Client: The target is a NUDIX domain-containing protein from Actinomycetes, possibly just one domain of it. The binder is a minibinder of 93 residues.
Target sequence: MDDPKRVRTASVLLVDVQGRLLLQLRDGKAPVGPNKWAIPGGYINPGETPEFAAQRELREETGLVATNASFGLFWHGLRTFSNALGHAEWNVYCAATQAKQEDVVLGEGAAMVFLSPPEIDQLPLVENARYFVRKFLNSAHYQRLRTHR
Starting binder sequence: KLVELASSTSSDGTRVGLLIDEDGEVSLRIKDGDSDRIYDADELYNNKDFDVMYEVLNEDDSLEFNVEMESDGRKFKINLTVPKSELAERLSR

Computed backbone of the complex, before any changes:
């Protein structure tokens, strides 16, 4: 049995026409980062590619699809955040969307909200989300996606 | 096919090389004493003999690599940005 602390994850930084990011508020019973904001995503199942897992998790958690031409890999690697997570492989994708807040179907009791960069600066993000979102908002990827039509 | 993009060598002669394949996957070549091994991503993830952290930022026209490895109190860092056109040329040879 492999060490359960070594996991593979996939997530999506989804950017709407106003340059807002779709983020998930974790509920108060979440094992990691309760009441903090995270990037939609989850574990990669055996046999899945990271890309498929990212798109599956997005659909399951938000009802949205990000299989358009803007979808692409932003960040991948092996990195440890907080002691609770241990070592993990992260695969962070990004995409533009025409979806509006009203199109979001919340898959759990947590909120799922398109948030502007100034709003995000005021929110308690889980450590991995803070790292990836900060890097993303300063990237050429974000600039391109926020102007995508 | 693997192409070595950069390397880092400690004062005791241990060398860590950053390798990338045609799919954009990272491998590390670690030469330590009489050992000279290439570790692919799965082997790096499962390795218990040293600590590895790496990231690949996929920009529009380039890839940015940041690698940190620690073994026996020694630290290795590789930081570079490679134009995608240059990488494609190197991998096509």
């Amino acid at each position: 049995m492999d060490d359960p602390k070594r996991v593979r994850t996939a997530s999506v930084l989804l950017v709407d026409v106003q340059g807002r990011l779709l983020l998930q508020l974790r509920d108060g019973k979440a094992p990691v980062g309760p009441n903090k904001w995270a990037i939609p995503g989850g574990y990669i199942n055996p046999g899945e590619t990271p890309e498929f897992a990212a798109q599956r998790e997005l659909r399951e958690e938000t009802g949205l699809v990000a299989t358009n031409a803007s979808f692409g890999l932003f960040w991948h690697g092996l990195r440890t955040f907080s002691n609770a997570l241990g070592h993990a492989e992260w695969n962070v994708y990004c995409a533009a969307t025409q979806a509006k807040q009203e199109d979001v179907v919340l898959g759990e009791g947590a909120a799922m909200v398109f948030l502007s960069p100034p709003e995000i600066d005021q929110l308690p993000l889980v450590e991995n989300a803070r790292y990836f979102v900060r890097k993303f908002l300063n990237s050429a990827h974000y600039q391109r996606l926020r102007t995508h039509r | 096919k693997l192409v070595e993009l950069a390397s880092s060598t400690s004062s005791d002669g241990t060398r860590v090389g950053l390798l990338i394949d045609e799919d954009g996957e990272v491998s590390l070549r670690i030469k330590d004493g009489d050992s000279d091994r290439i570790y692919d991503a799965d082997e790096l993830y499962n390795n218990k003999d040293f600590d590895v952290m790496y990231e690949v930022l996929n920009e529009d026209d380039s890839l940015e690599f940041n690698v940190e490895m620690e073994s026996d109190g020694r630290k290795f860092k590789i930081n570079l940005t490679v134009p995608k056109s240059e990488l494609a040329e190197r991998l096509s040879r």
How does the starting design sit on the target?

Consultant: Its main contact is strand 5, residues 53 to 58, which runs along the target strand around Phe74 to Arg79. Binder Tyr54, Val56 and Asn58 pair through their backbones with target Leu78, His76 and Phe74. Between them, binder Glu55 hydrogen-bonds to the target's Trp75 and Tyr131. At one end, binder Tyr45, on helix 1, reaches the target loop at Arg6 and Val7; at the other, binder Asp60 forms a salt bridge with target Arg144. All of this, including every effect on binding discussed below, is computed; nothing has been measured in a laboratory.

Client: Start with Glu55, in the middle of that strand. Does E55Y sacrifice binding strength?

Consultant: Yes, a large loss is predicted. Glu55 hydrogen-bonds to target Trp75 and Tyr131 and rests against Trp75. With Tyr there, the model finds no placement it can trust, so no new contacts can be read. Tyr is bulkier and uncharged, which probably suits this spot poorly. The working design remains the starting one.

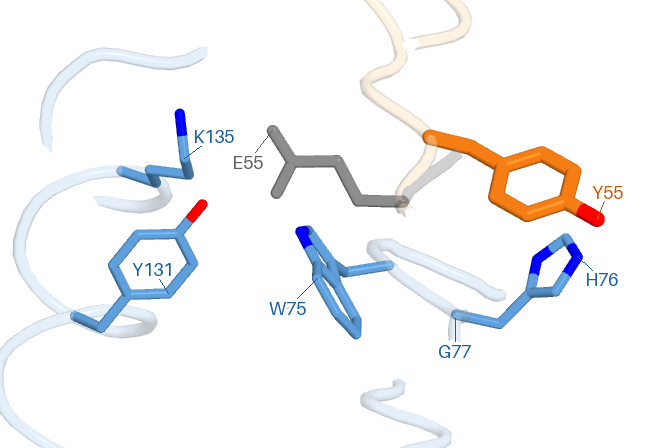
E55Y on binder strand 5, with the old side chain gray, the new one orange and target residues Trp75, Tyr131 and Lys135 among those in blue. In every panel, a dashed line is a polar contact in that particular model; some don't hold up in repeat predictions, and the text doesn't count them.

Client: Next, Leu44 on helix 1. If the L44Q variant were made, would it lose grip on the target?

Consultant: Yes, its grip is expected to loosen greatly. Leu44 only grazes target Leu78, and the Gln variant has no reliable pose to compare. Swapping a greasy side chain for a polar one beside a greasy target residue may hurt, but so light a contact doesn't explain so large a drop. The working design is unchanged.

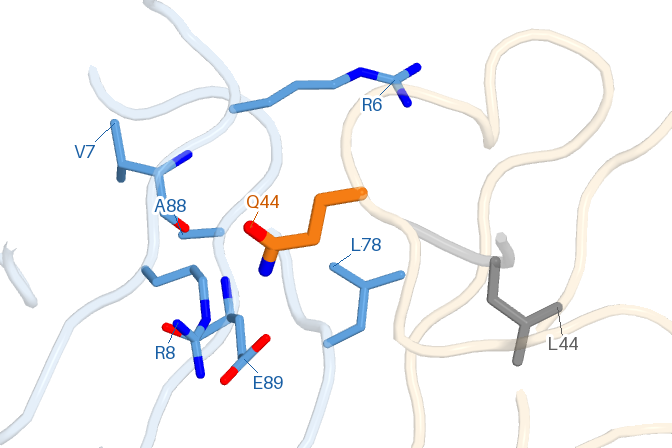
L44Q on binder helix 1, near target residues Leu78, Arg6 and Val7.

Client: Back to position 55 with a closer match in size. Does E55Q make this binder a weaker binder of the target?

Consultant: Yes, much weaker by prediction. Gln is about as large as Glu and can still hydrogen-bond, yet the model again can't settle the complex, so the fate of the Trp75 and Tyr131 bonds is unknown. What Gln and Tyr both lack is the negative charge, so that charge probably matters here. Glu55 stays in the working design.

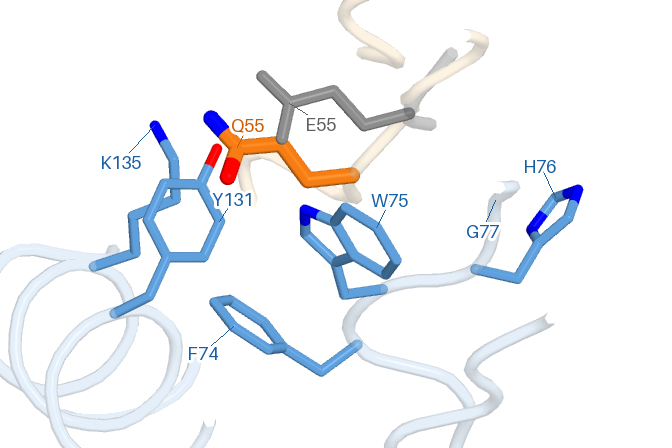
E55Q on binder strand 5, near target residues Trp75, Tyr131 and Lys135.

Client: What about Glu59, in the loop just after the strand? Does E59K sacrifice binding strength?

Consultant: Yes, a great deal of it, according to the model. Glu59 makes only light contact with the target's Ser139, Ala140 and His141, and the Lys variant yields no dependable pose. The edit reverses the charge, which may be unwelcome here, though the slight original contacts can't account for the size of the loss. The working design keeps Glu59.

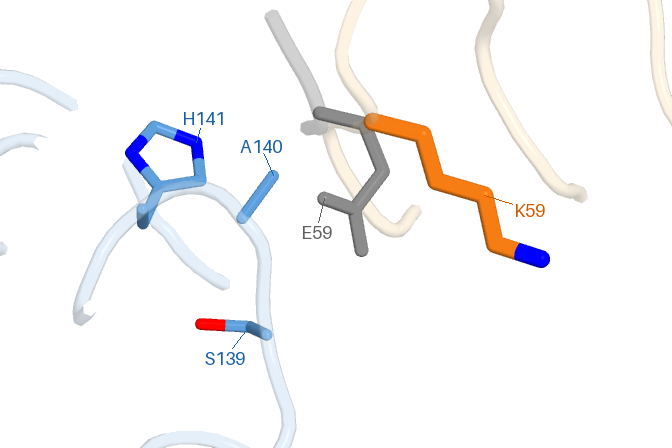
E59K in the binder loop after strand 5, near target residues Ser139, Ala140 and His141.

Client: Now two edits on the strand together, M53H + V56Q. If that variant were made, would it lose grip on the target?

Consultant: Yes, its grip is predicted to weaken severely. Met53 lies against target Arg79, while Val56 touches target His76 and pairs with it through the backbone. The variant's pose is too uncertain to show what replaces either contact. Since the edits came together, the loss can't be assigned to one of them. Neither is carried forward.

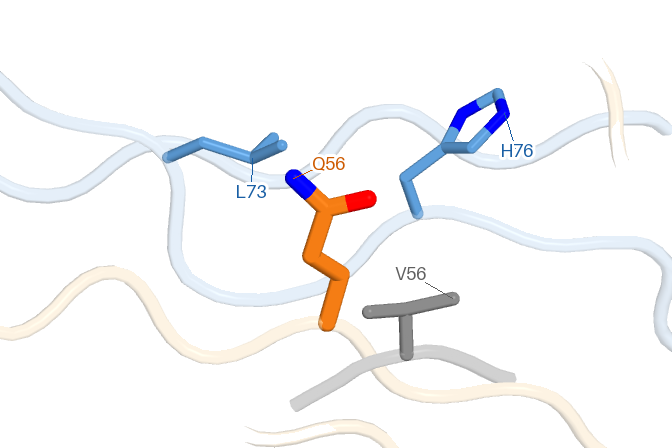
V56Q, one of the two edits, on binder strand 5 near target residues Leu73 and His76.

Client: Then take position 56 alone. Does V56N make this binder a weaker binder of the target?

Consultant: Yes, far weaker in the computation. This variant isolates the position: Val56 is the residue paired with target His76, and with Asn in its place the model loses confidence in the complex. Asn, like Gln, is polar where Val is greasy, so a polar side chain probably fits badly against His76. The working design holds on to Val56.

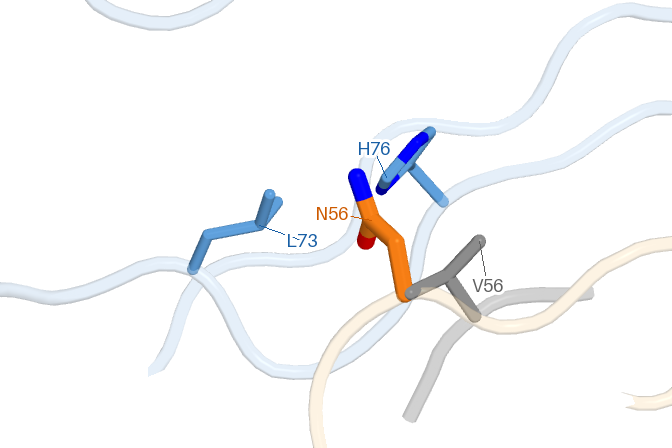
V56N on binder strand 5, near target residues Leu73 and His76.

Client: Two residues along is Asn58. Does N58D sacrifice binding strength?

Consultant: No, strength is predicted to improve by a large margin. Asn58's side chain hydrogen-bonds to the backbone of target Leu73. Asp58 gives that up, but its side chain bonds to target His141 and it rests on Phe74, while its backbone bonds to Phe74 and His141 persist. The negative charge may suit His141, which can carry a positive one. Elsewhere, binder Glu25 gains a salt bridge with target Arg6, which could also contribute. N58D becomes part of the working design.

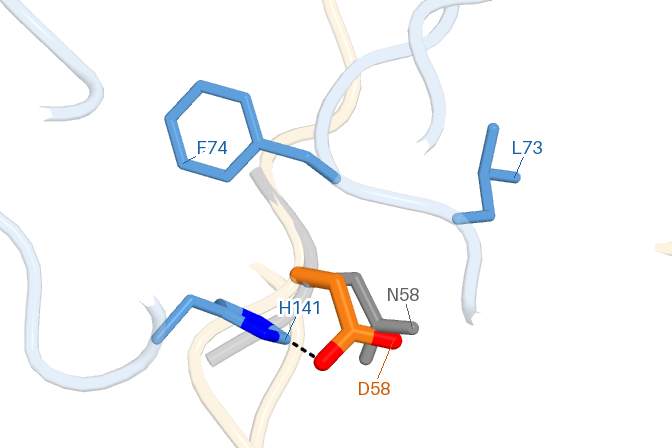
N58D at the end of binder strand 5, near target residues Leu73, Phe74 and His141.

Client: With Asp58 in place, consider Met53 on its own. If the M53Q variant were made, would it lose grip on the target?

Consultant: Yes, it is expected to lose much of its grip. Met53 lies against target Arg79. Gln53 leaves that contact and hydrogen-bonds to the backbone of target Thr80 instead. Binder Glu55 gains a salt bridge with target Lys135, but the one between Glu25 and target Arg6 disappears. With gains and losses mixed, the contacts don't clearly explain such a large drop. Met53 stays.

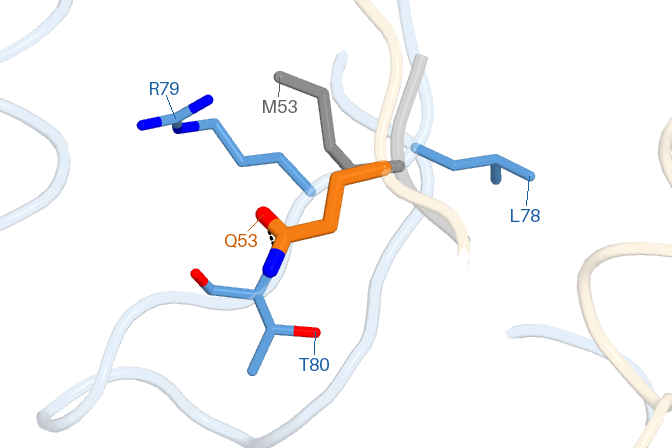
M53Q on binder strand 5, near target residues Leu78, Arg79 and Thr80.

Client: At the other end is Asp60. Does D60M make this binder a weaker binder of the target?

Consultant: Yes, much weaker, the model predicts. Asp60 holds target Arg144 in a salt bridge. Met60 has no charge to offer and merely brushes Ala140 and Arg144, so the lost charge pairing is a likely factor. The salt bridge from binder Glu25 to target Arg6 goes as well. The working design retains Asp60.

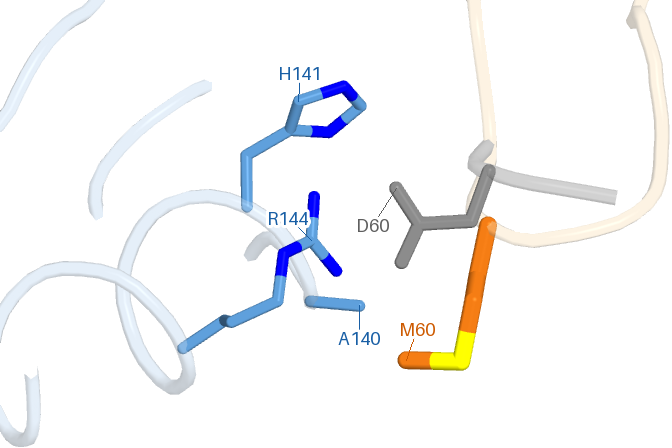
D60M in the binder loop after strand 5, near target residues Ala140, His141 and Arg144.

Client: Glu25 on strand 3 keeps coming up. Does E25Y sacrifice binding strength?

Consultant: Yes, a plain loss is predicted. Glu25 pairs with the target's Arg6, although it also sits near Glu89, a like charge. Tyr25 finds no lasting contact with the target. Binder Tyr45 gains a hydrogen bond to the backbone of Val7, but binder Asp42 loses its contacts with Lys5 and Arg6. Giving up the opposite charge facing Arg6 probably costs more than is gained. Glu25 remains.

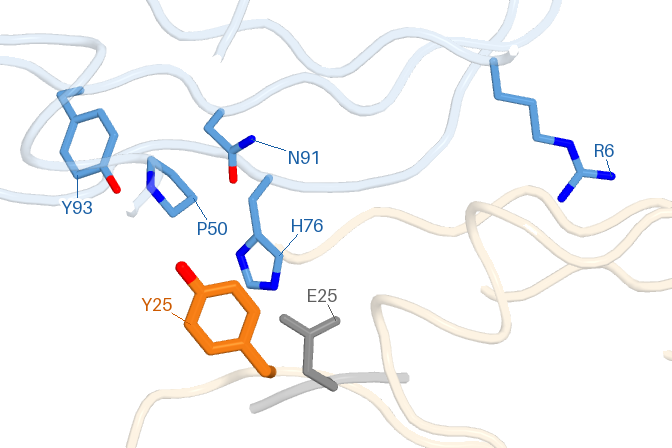
E25Y on binder strand 3, near target residues Arg6, His76 and Tyr93.

Client: Return to Leu44, this time with almost no side chain. If the L44G variant were made, would it lose grip on the target?

Consultant: Yes, a severe loosening is predicted. Leu44 still makes only slight contact with target Leu78, and the Gly variant has no pose worth reading. Gly and Gln both remove a greasy side chain, so one is probably needed here, perhaps as much for the binder's own shape as for the target. The working design keeps Leu44.

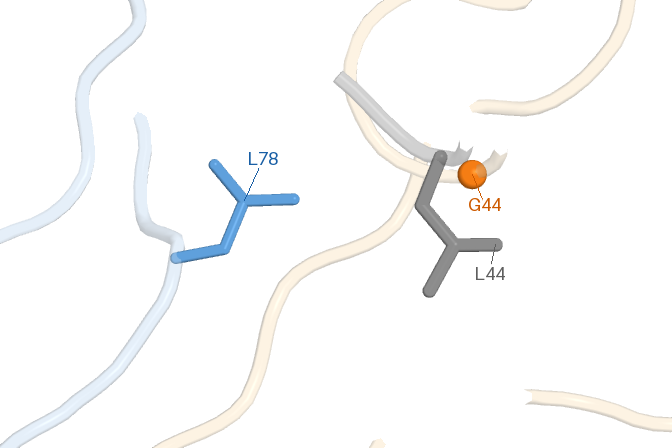
L44G on binder helix 1, near target residue Leu78.

Client: Leu57 is on strand 5, between Val56 and Asp58. Does L57M make this binder a weaker binder of the target?

Consultant: No, a stronger one, by a plain margin in the prediction. Leu57 rests on target Phe74. Met57 covers Phe74, Trp75 and Lys135, and its longer, greasy side chain probably helps it reach them. Nearby, binder Glu55 gains a salt bridge with Lys135, and Asp58 now lies against His141. L57M joins the working design.

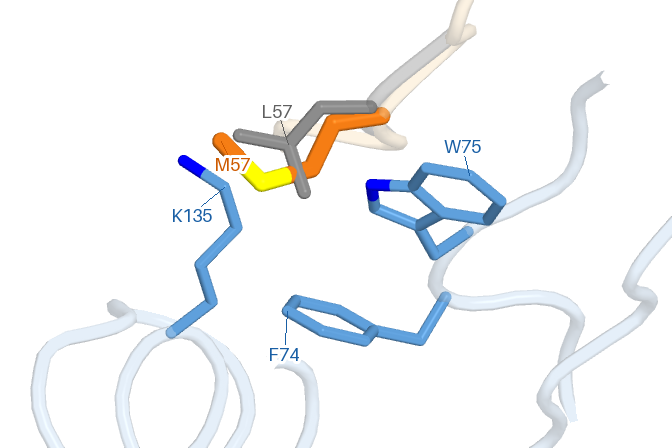
L57M on binder strand 5, near target residues Phe74, Trp75 and Lys135.

Client: Now a pair at the two ends of this stretch, M53Q + D60L. Does it sacrifice binding strength?

Consultant: No, strength is predicted to improve plainly. Gln53 keeps the contact with target Arg79 and adds a hydrogen bond to the backbone of Thr80. Leu60 gives up the salt bridge with Arg144 but lies against Ala140, His141 and Arg144. The greasy contact may make up for the lost charge. M53Q alone was predicted to hurt, but before L57M was present, and D60L was never tried alone, so the credit can't be divided. Both edits enter the working design.

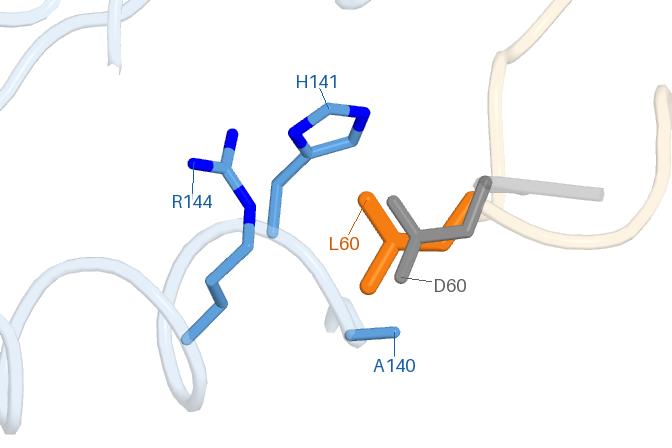
D60L, one of the two edits, in the binder loop near target residues Ala140, His141 and Arg144.

Client: Tyr45 on helix 1 faces the target's loop. If the Y45E variant were made, would it lose grip on the target?

Consultant: Yes, its grip is predicted to loosen plainly. Tyr45 covers target Arg6, Val7, Leu78 and His87, and hydrogen-bonds to the backbone of Val7 and His87. Glu45 keeps only Leu78 and comes close to Glu89, another negative charge. Losing the broad aromatic contact and gaining that repulsion probably both count. The working design keeps Tyr45.

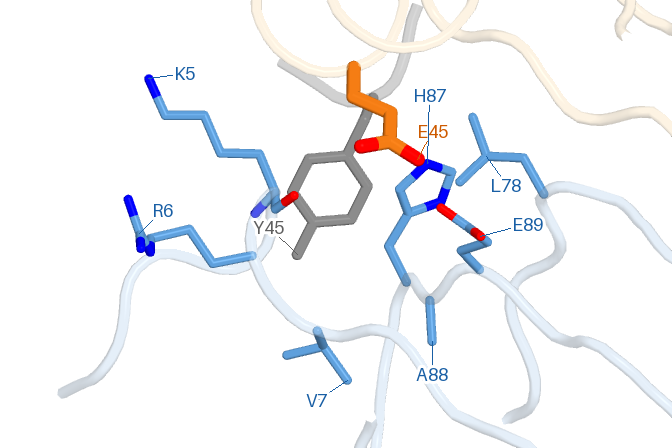
Y45E on binder helix 1, near target residues Arg6, Val7, His87 and Glu89.

Client: Val52 sits just ahead of Gln53. Does V52H make this binder a weaker binder of the target?

Consultant: Yes, far weaker by prediction. Val52 has only a passing contact with target Leu78 and His87, and the His variant can't be placed with confidence. His is larger and more polar, which may not suit the spot, but the contacts themselves leave the size of the loss unexplained. Val52 stays in the working design.

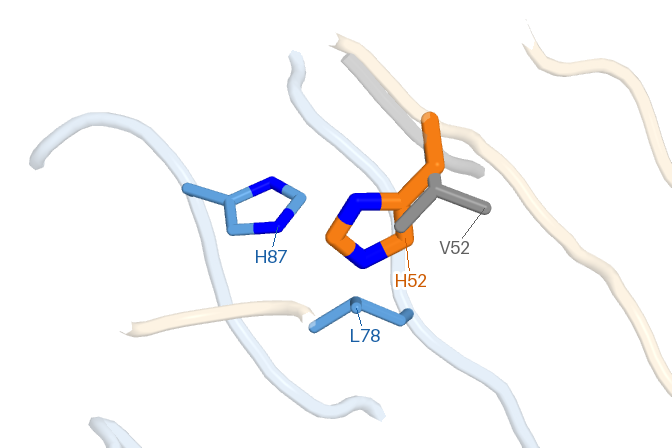
V52H on binder strand 5, near target residues Leu78 and His87.

Client: And Gly24 on strand 3? Does G24D sacrifice binding strength?

Consultant: Yes, a large sacrifice is predicted. Gly24 bonds through its backbone to target His76. With Asp, the model offers no firm pose, so whether that bond survives is unknown. Asp brings bulk and charge where there was no side chain, which is probably the trouble. Gly24 is retained.

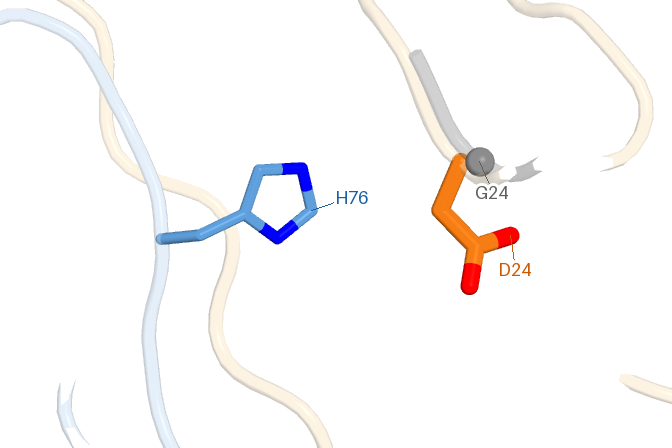
G24D on binder strand 3, near target residue His76.

Client: Consider L2K + N46Y, one edit in the leading loop and one on helix 1. If that variant were made, would it lose grip on the target?

Consultant: No, its grip is predicted to stay about the same. Position 2 has no lasting target contact with either residue. Asn46 just reaches target Pro4, whereas Tyr46 lies against Pro4 and Arg6 and hydrogen-bonds to their backbones. Binder Tyr45 loses its contact with Val7, which may offset some of that gain. Neither edit is carried forward.

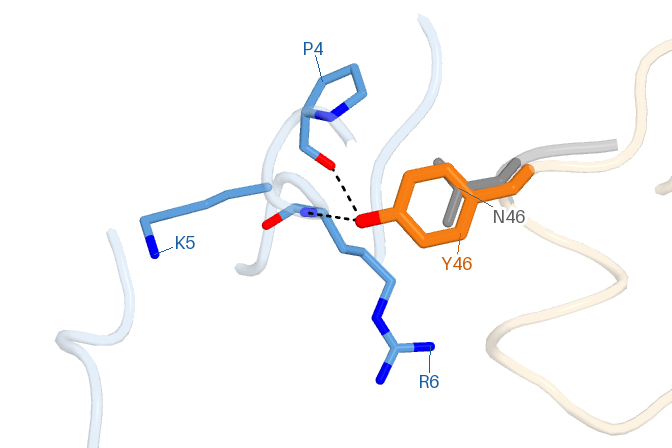
N46Y, one of the two edits, on binder helix 1 near target residues Pro4, Lys5 and Arg6.

Client: So which design is the best overall, and what does it contain?

Consultant: It is the working design with N58D, L57M, M53Q and D60L, predicted to bind far more strongly than the starting one. The model is confident of its interface.
Final binder sequence: KLVELASSTSSDGTRVGLLIDEDGEVSLRIKDGDSDRIYDADELYNNKDFDVQYEVMDELDSLEFNVEMESDGRKFKINLTVPKSELAERLSR

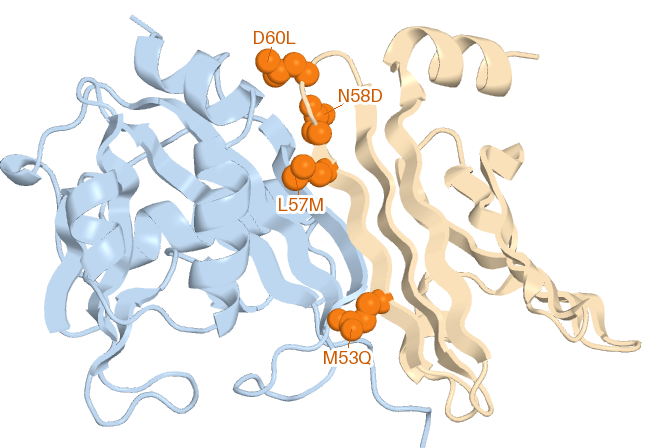
The whole final complex, with the target pale blue, the binder pale orange and the side chains that differ from the start shown as orange spheres.

Client: What does this target want from a binder?

Consultant: The predictions favor a strand laid along target residues 74 to 78, with each side chain matched to its neighbor. Position 55 wants Glu, facing target Trp75, Tyr131 and Lys135; neutral Gln and Tyr both fare badly. Position 56 wants greasy Val against His76, not a polar residue. Position 57 favors Met over Leu, and position 58 favors Asp over Asn, beside His141.

At the ends, Gln53 and Leu60 are favored as a pair, on a strand that already has Met57; Gln53 alone and Met60 alone did poorly in earlier versions. On helix 1, Tyr45 should stay aromatic to cover the target's Arg6 and His87, and Glu is a poor substitute near Glu89. Leu44 and Val52 touch the target little, yet the predictions favor leaving them greasy. Gly24 is best left bare, Glu25 is favored over Tyr, and Glu59 shouldn't become Lys. Position 46 may tolerate Tyr, though that was seen only alongside L2K.

The main things to avoid are removing the negative charge at 55, placing polar side chains against His76, and adding negative charge near Glu89 at position 45.